Student: The target is a plasmid stabilization system protein from Planctomycetota.

Target sequence: MAEVVYAPEADDDLESIVGYIARDKPTAAREWLLKLRETCETIATQSGVGEERKGFGIPGCSSFSVGQYVVFFRPIEGGIEVSRVIHGSRDM

Starting nanobody: EVQLVESGGRLVRTGGSLRLSCAASGFTSSIREMGWFRQAPGKEREVVAAILVLFNIPTHASFVKGRFTISRDNAKNTVYLQMNSLKPEDTAVYYCAASRRISGYYARDYDYWGQGTQVTVSS

Here is the predicted structure of the unmutated complex.
Amino acid sequence: MAEVVYAPEADDDLESIVGYIARDKPTAAREWLLKLRETCETIATQSGVGEERKGFGIPGCSSFSVGQYVVFFRPIEGGIEVSRVIHGSRDM
Amino acid sequence: EVQLVESGGRLVRTGGSLRLSCAASGFTSSIREMGWFRQAPGKEREVVAAILVLFNIPTHASFVKGRFTISRDNAKNTVYLQMNSLKPEDTAVYYCAASRRISGYYARDYDYWGQGTQVTVSS
Repeated sequence: MAEVVYAPEADDDLESIVGYIARDKPTAAREWLLKLRETCETIATQSGVGEERKGFGIPGCSSFSVGQYVVFFRPIEGGIEVSRVIHGSRDM
Repeated sequence: EVQLVESGGRLVRTGGSLRLSCAASGFTSSIREMGWFRQAPGKEREVVAAILVLFNIPTHASFVKGRFTISRDNAKNTVYLQMNSLKPEDTAVYYCAASRRISGYYARDYDYWGQGTQVTVSS
């Protein structure tokens, strides 16, 4: 079955985002995290999902959004690797 | 290394209450999340509840519907599962687990596991 691997930087991103949300809304922080991980599992089973991000200089890098956050990932043998999770802003 | 030791599992009657304990020892400062999982015979291990250590954020599986509560005693590196209104379908081996990542409910992301403690709920 498809696998989702999180790069160390993506793990750090997730911790920071959860901490940010949890300051005021701890239940929402956990719900966001669960939805993000479930979405990644779904993406790992489906080819062609997400937008190609050629501007990042990494061949095969794609992205999709969960709430106001953008998940960057690339295909790997047996699934995907999440490289970053970044707040969607105009500076993206 | 981290070691986890569960205790508190026993036979209780339907409607009863039980508290499970899980003591962590070793390099516990690396732990980001702790949780309780359970496994009934012939079924897959499933998450019951988890707690994000740094933020003290508990989460419970929907099937417990407020009957179970995870909590943590930072001073003792101990996590508890308070189980109320027990039903026969809660019968399972309950496992304590810990992760060096904020992993949510995915058992494959938990690095350390206890030996399990048997909970049996009779009619």

All structures and binding changes here are computed predictions, and none is confirmed by measurement.

What does the substitution Y105F do, numbering each chain sequentially?

Tutor: Predicted binding is about the same. The binder's Tyr105, in CDR3, rests against target Leu34, whereas phenylalanine only grazes target Arg30. Neither the hydroxyl nor the Leu34 contact seems to count for much here. The starting design remains the template, meaning the best design so far, on which the next candidate is built.

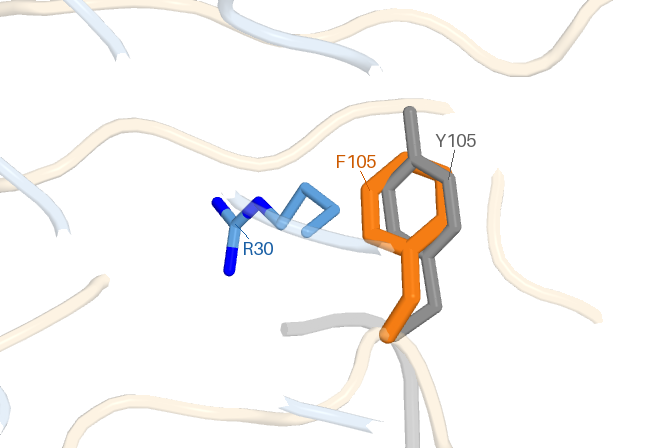
Y105F near target Arg30, with the old binder laid onto the new pose, the old side chain gray, the new one orange and target residues blue. Each close-up shows one of several predicted models, with close polar atoms joined by dashes; a bond that most other predictions lack is treated as absent in the text.

Student: What about G104M, next door?

Tutor: Computed binding holds roughly level. Gly104 only skims the target, while methionine lies against target Val18, Arg30 and Leu33 and makes a backbone hydrogen bond to Arg30. The pose shifts, though. Binder Arg32 gains contact with target Asp11, but binder Glu33 and Thr59 lose their polar bonds to Arg30, and binder Ile57 leaves target Pro26. Gains and losses may cancel, and the template keeps glycine.

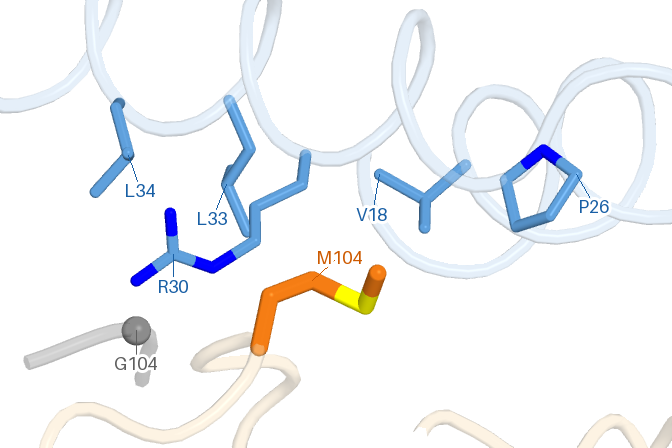
G104M with target Val18, Pro26, Arg30, Leu33 and Leu34.

Student: How does R32K/L54K/R101K fare?

Tutor: Predicted binding is stronger, and this candidate becomes the template. In CDR1, Arg32 forms a salt bridge with target Glu15, and Lys32 extends the pairing to target Asp11 and Asp12. In CDR2, Leu54 hardly reaches Glu15, but Lys54 forms a salt bridge with it. In CDR3, Lys101 sits against Asp11 as the arginine does, and binder Ile102 gains a backbone hydrogen bond to Asp11. Better charge matching with this acidic patch is a likely explanation, although no single substitution can take the credit.

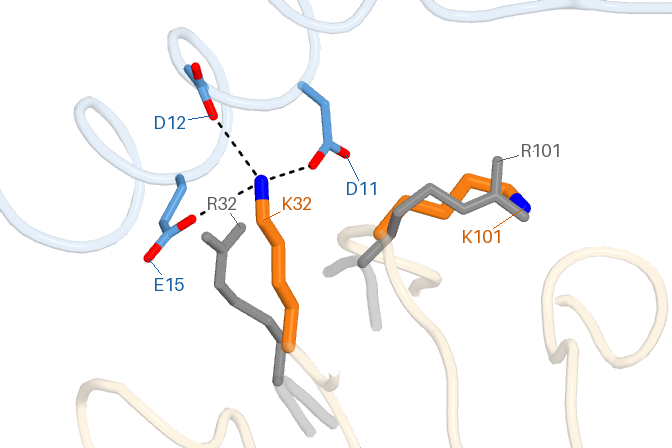
R32K and R101K with target Asp11, Asp12 and Glu15.

Student: What happens with L52E?

Tutor: Computed binding goes down, so Leu52 stays. This CDR2 leucine lightly touches target Val18 and Arg30. With glutamate there is no reliable model of the complex, and so no new contacts to inspect. An acid might seem a good partner for Arg30, but stripping water from a charge beside the nonpolar Val18 may cost more than it returns.

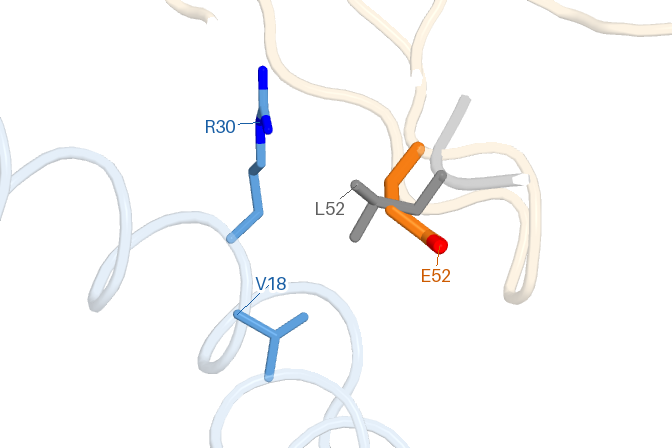
L52E with target Val18 and Arg30.

Student: And A50K, also in CDR2?

Tutor: It makes no real difference to predicted binding. Ala50 just brushes target Arg30. Lysine brings a positive charge close to target Arg37, which should be unfavorable, while binder Arg108 gains a salt bridge with target Glu3. These effects may offset each other, and the substitution is not kept.

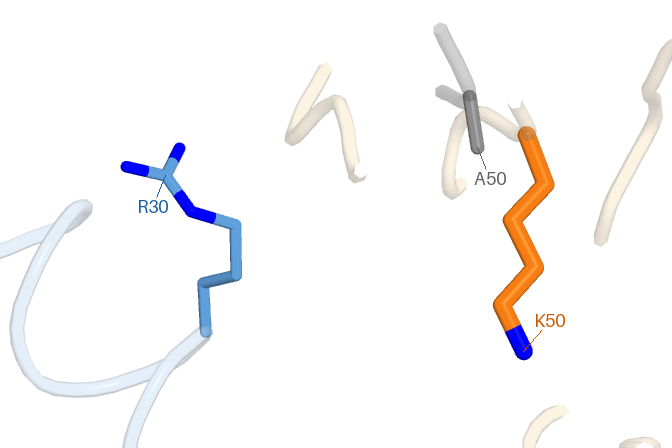
A50K with target Arg30.

Student: What comes of I57E/K101A/D109E?

Tutor: Predicted binding is far weaker, and the template stands. There, binder Ile57 lies against target Ala22, binder Lys101 against target Asp11, and binder Asp109 pairs with target Arg37. The candidate cannot be placed with confidence. It puts a charge at a nonpolar contact, removes a lysine beside the acidic patch and lengthens a salt-bridging side chain. Any of these could hurt, and their effects cannot be separated.

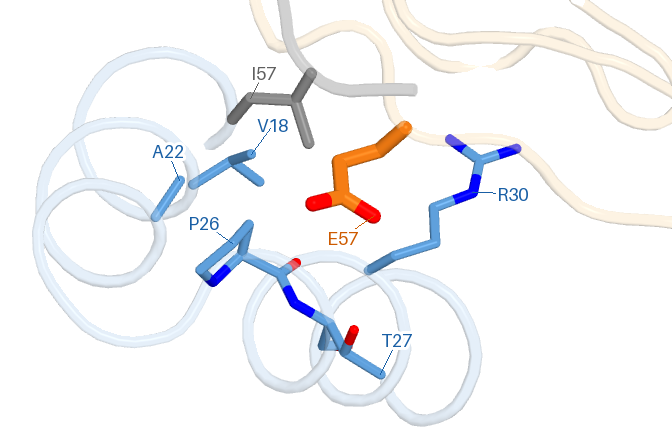
I57E with target Val18, Ala22, Pro26, Thr27 and Arg30.

Student: What does Y106P do in CDR3?

Tutor: Computed binding is essentially unchanged. Tyr106 leans on target Arg37, and proline makes no lasting contact. Elsewhere, binder Glu33 gains a salt bridge with Arg37, while binder Ser103 and Tyr105 settle against target Asp11 and Glu41, respectively. That may make up for the missing ring. The template keeps Tyr106.

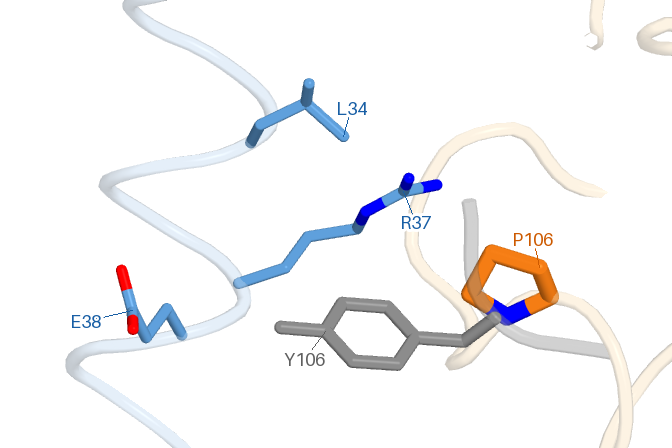
Y106P with target Leu34, Arg37 and Glu38.

Student: How about K32N?

Tutor: Predicted binding is weaker, so Lys32 is retained. The lysine pairs with target Asp11, Asp12 and Glu15, whereas the asparagine candidate has no dependable pose. A shorter, neutral amide cannot form salt bridges, which suggests that this position needs a positive charge with some reach.

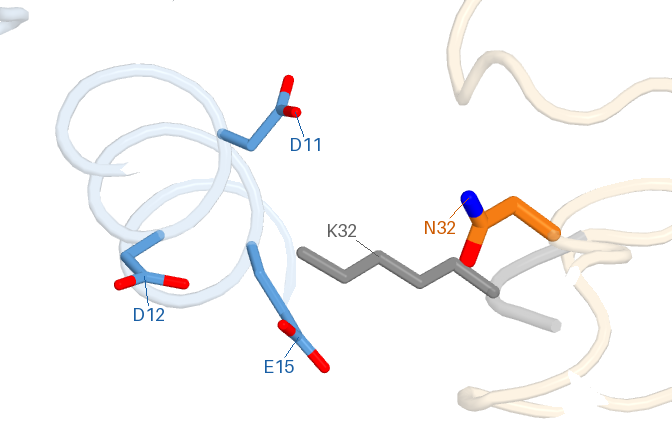
K32N with target Asp11, Asp12 and Glu15.

Student: And E33Y, at the neighboring CDR1 position?

Tutor: Computed binding stays about where it is, and the template is unchanged. Glu33 forms a salt bridge with target Arg30, while tyrosine finds no consistent partner. The bridge apparently adds little overall, as can happen when charges pair at the expense of their interactions with water.

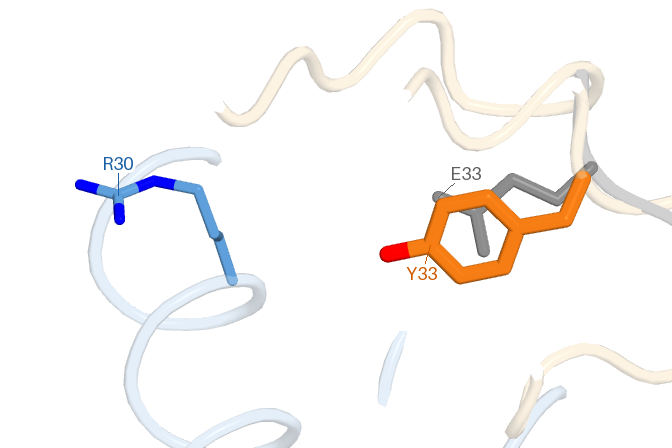
E33Y with target Arg30.

Student: What does L52Q give?

Tutor: It gives weaker predicted binding and is dropped. Leucine's light contacts with target Val18 and Arg30 give way to a complex too uncertain to interpret. Glutamine is neutral, so charge alone cannot explain the results at this position. Losing a nonpolar side chain fits both this candidate and the glutamate one.

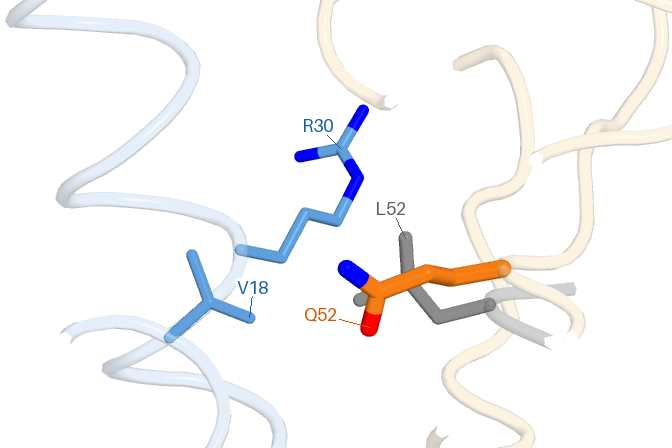
L52Q with target Val18 and Arg30.

Student: What is the effect of T59Y?

Tutor: Computed binding goes up, and Tyr59 joins the template. Threonine at this CDR2 position rests against target Arg30. Tyrosine keeps that contact and also reaches target Leu34, one helical turn along. Its broad ring probably covers more of the nonpolar surface offered by the leucine and the arginine's carbon chain.

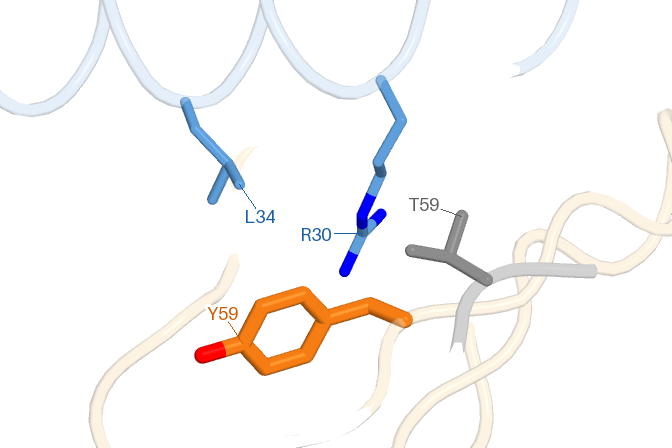
T59Y with target Arg30 and Leu34.

Student: How does L52D fare on this template?

Tutor: Predicted binding is much weaker, so leucine stays. Leu52 now sits against target Arg30, while the aspartate candidate yields no trustworthy pose. Aspartate is short and charged, and presumably a poor substitute for leucine's hydrocarbon surface.

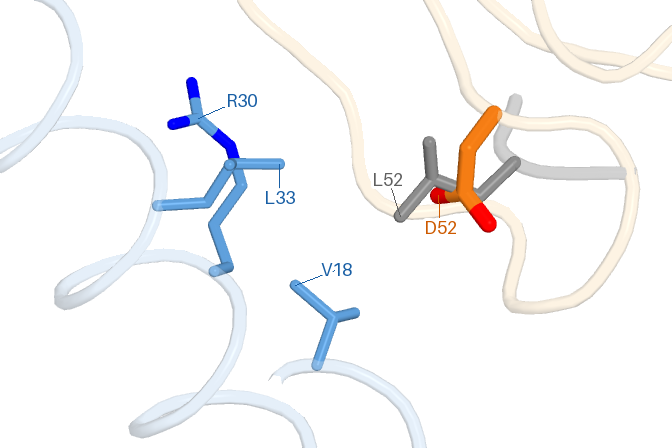
L52D with target Val18, Arg30 and Leu33.

Student: What about K54R?

Tutor: Computed binding goes down, and the template keeps Lys54. The lysine forms a salt bridge with target Glu15, but arginine scarcely touches that residue. Positive charge alone appears insufficient, perhaps because the larger, flat guanidinium group cannot take up the position of lysine's compact amine.

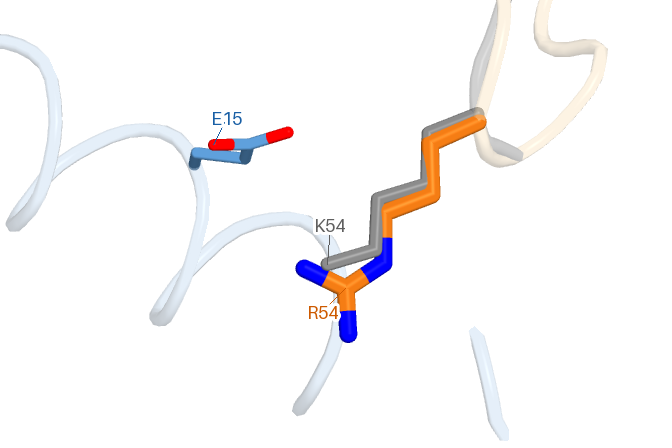
K54R with target Glu15.

Student: And K54F?

Tutor: Predicted binding is weaker here too, so lysine remains. Phenylalanine trades the salt bridge for a glancing contact with target Glu15. Both replacements lose that bridge, which suggests that it contributes and that aromatic bulk cannot stand in for it.

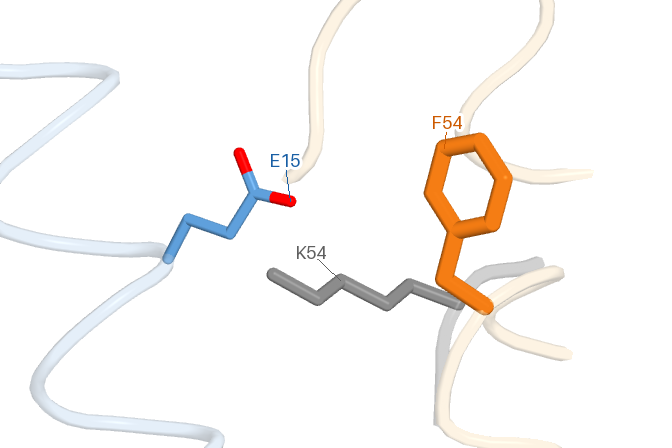
K54F with target Glu15.

Student: What does L52E do now that Tyr59 is present?

Tutor: Computed binding goes down sharply, and the candidate is set aside. Leu52 lies against target Arg30, and with glutamate the binder again has no reliable placement. The acid seems unsuitable whether position 59 holds threonine or tyrosine.

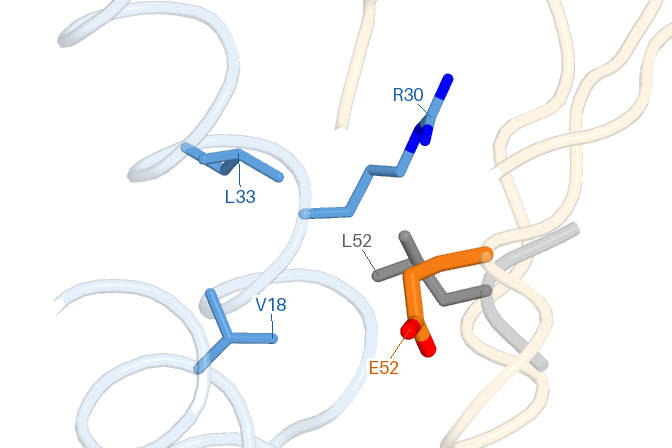
L52E with target Val18, Arg30 and Leu33.

Student: How does L52H compare with the template?

Tutor: Predicted binding is far weaker, and Leu52 is kept. The model is too uncertain to show what replaces leucine's contact with target Arg30. Histidine offers bulk, but its ring is flat and polar. A need for nonpolar character would fit every replacement tried here, although leucine's shape may matter too.

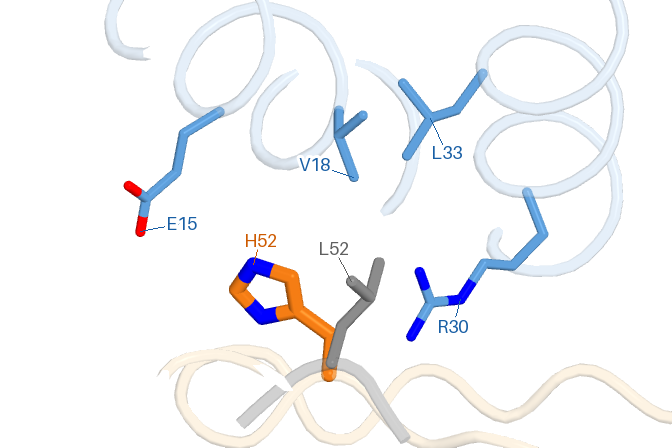
L52H with target Glu15, Val18, Arg30 and Leu33.

Student: What happens with E33R?

Tutor: Predicted binding is stronger, and this becomes the template. Glu33's salt bridge with target Arg30 disappears, and arginine only grazes target Leu33. The gains lie in CDR3, where binder Tyr105 meets target Tyr6, binder Tyr106 hydrogen-bonds to target Glu41, and binder Arg108 rests against target Glu3. Meanwhile, binder Lys32 loses its bridge to target Asp11, and binder Leu52 and Ile57 lose their packing against target Arg30 and Pro26, respectively.

As with E33Y, the Glu33 bridge looks dispensable. Arginine's own contact does not explain the gain, which may come from the rearranged interface.

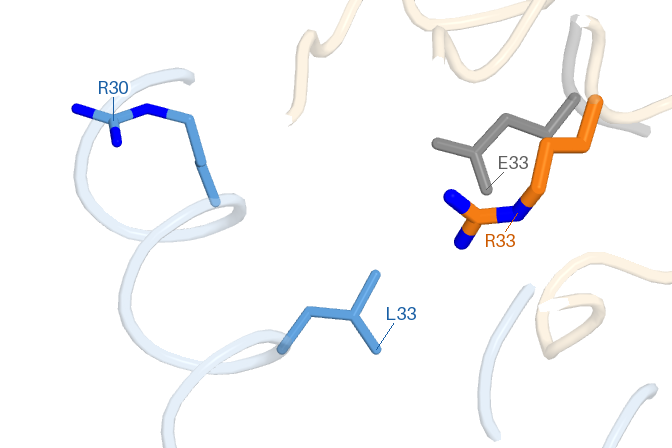
E33R with target Arg30 and Leu33.

Student: Which design is best overall?

Tutor: It is the candidate carrying R32K/E33R/L54K/T59Y/R101K. Its predicted binding is far stronger than the starting design's, and its interface is modelled with moderate confidence.

Final sequence: EVQLVESGGRLVRTGGSLRLSCAASGFTSSIKRMGWFRQAPGKEREVVAAILVKFNIPYHASFVKGRFTISRDNAKNTVYLQMNSLKPEDTAVYYCAASRKISGYYARDYDYWGQGTQVTVSS

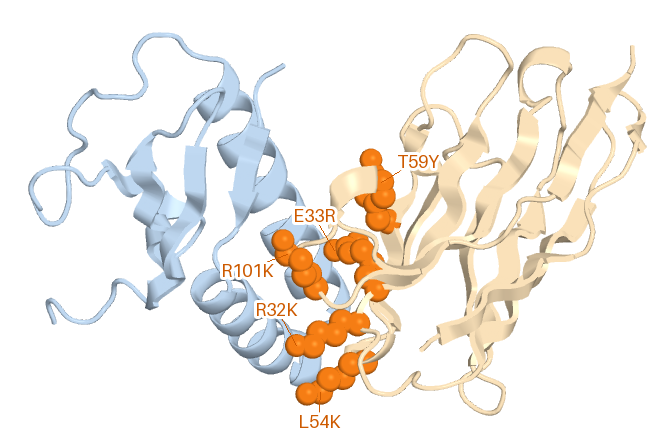
The whole final complex, with the target pale blue, the binder pale orange and the side chains that differ from the start as orange spheres.

Student: So what does this target want from a binder?

Tutor: The predictions favor lysines at binder positions 32 and 54, both pairing with target Glu15 in the acidic patch. They also favor nonpolar and aromatic side chains along the target's helices. Binder Phe55 covers target Glu15, Val18 and Gly19, binder Ile57 meets target Arg30, and binder Tyr59 reaches target Leu34. Leucine is preferred at binder position 52 despite its modest contacts, and arginine at 33 for reasons that seem indirect.

CDR3 supplies the rest of the modelled interface. Its Ile102 and Ser103 hydrogen-bond to target Asp11, its Tyr105 lies against target Tyr6 and Arg37, its Tyr106 bonds to target Glu41, and its Arg108 contacts target Glu3 and the Val4 backbone. Positions 104 to 106 each tolerate a substitution in earlier templates, though that may not hold in the final one.

The predictions argue against polar or acidic residues at binder position 52, asparagine at 32, arginine or phenylalanine at 54, and the combination I57E/K101A/D109E. They favor well-placed positive charge opposite the target's acidic patch, but near target Arg30 they prefer nonpolar packing to an added acid.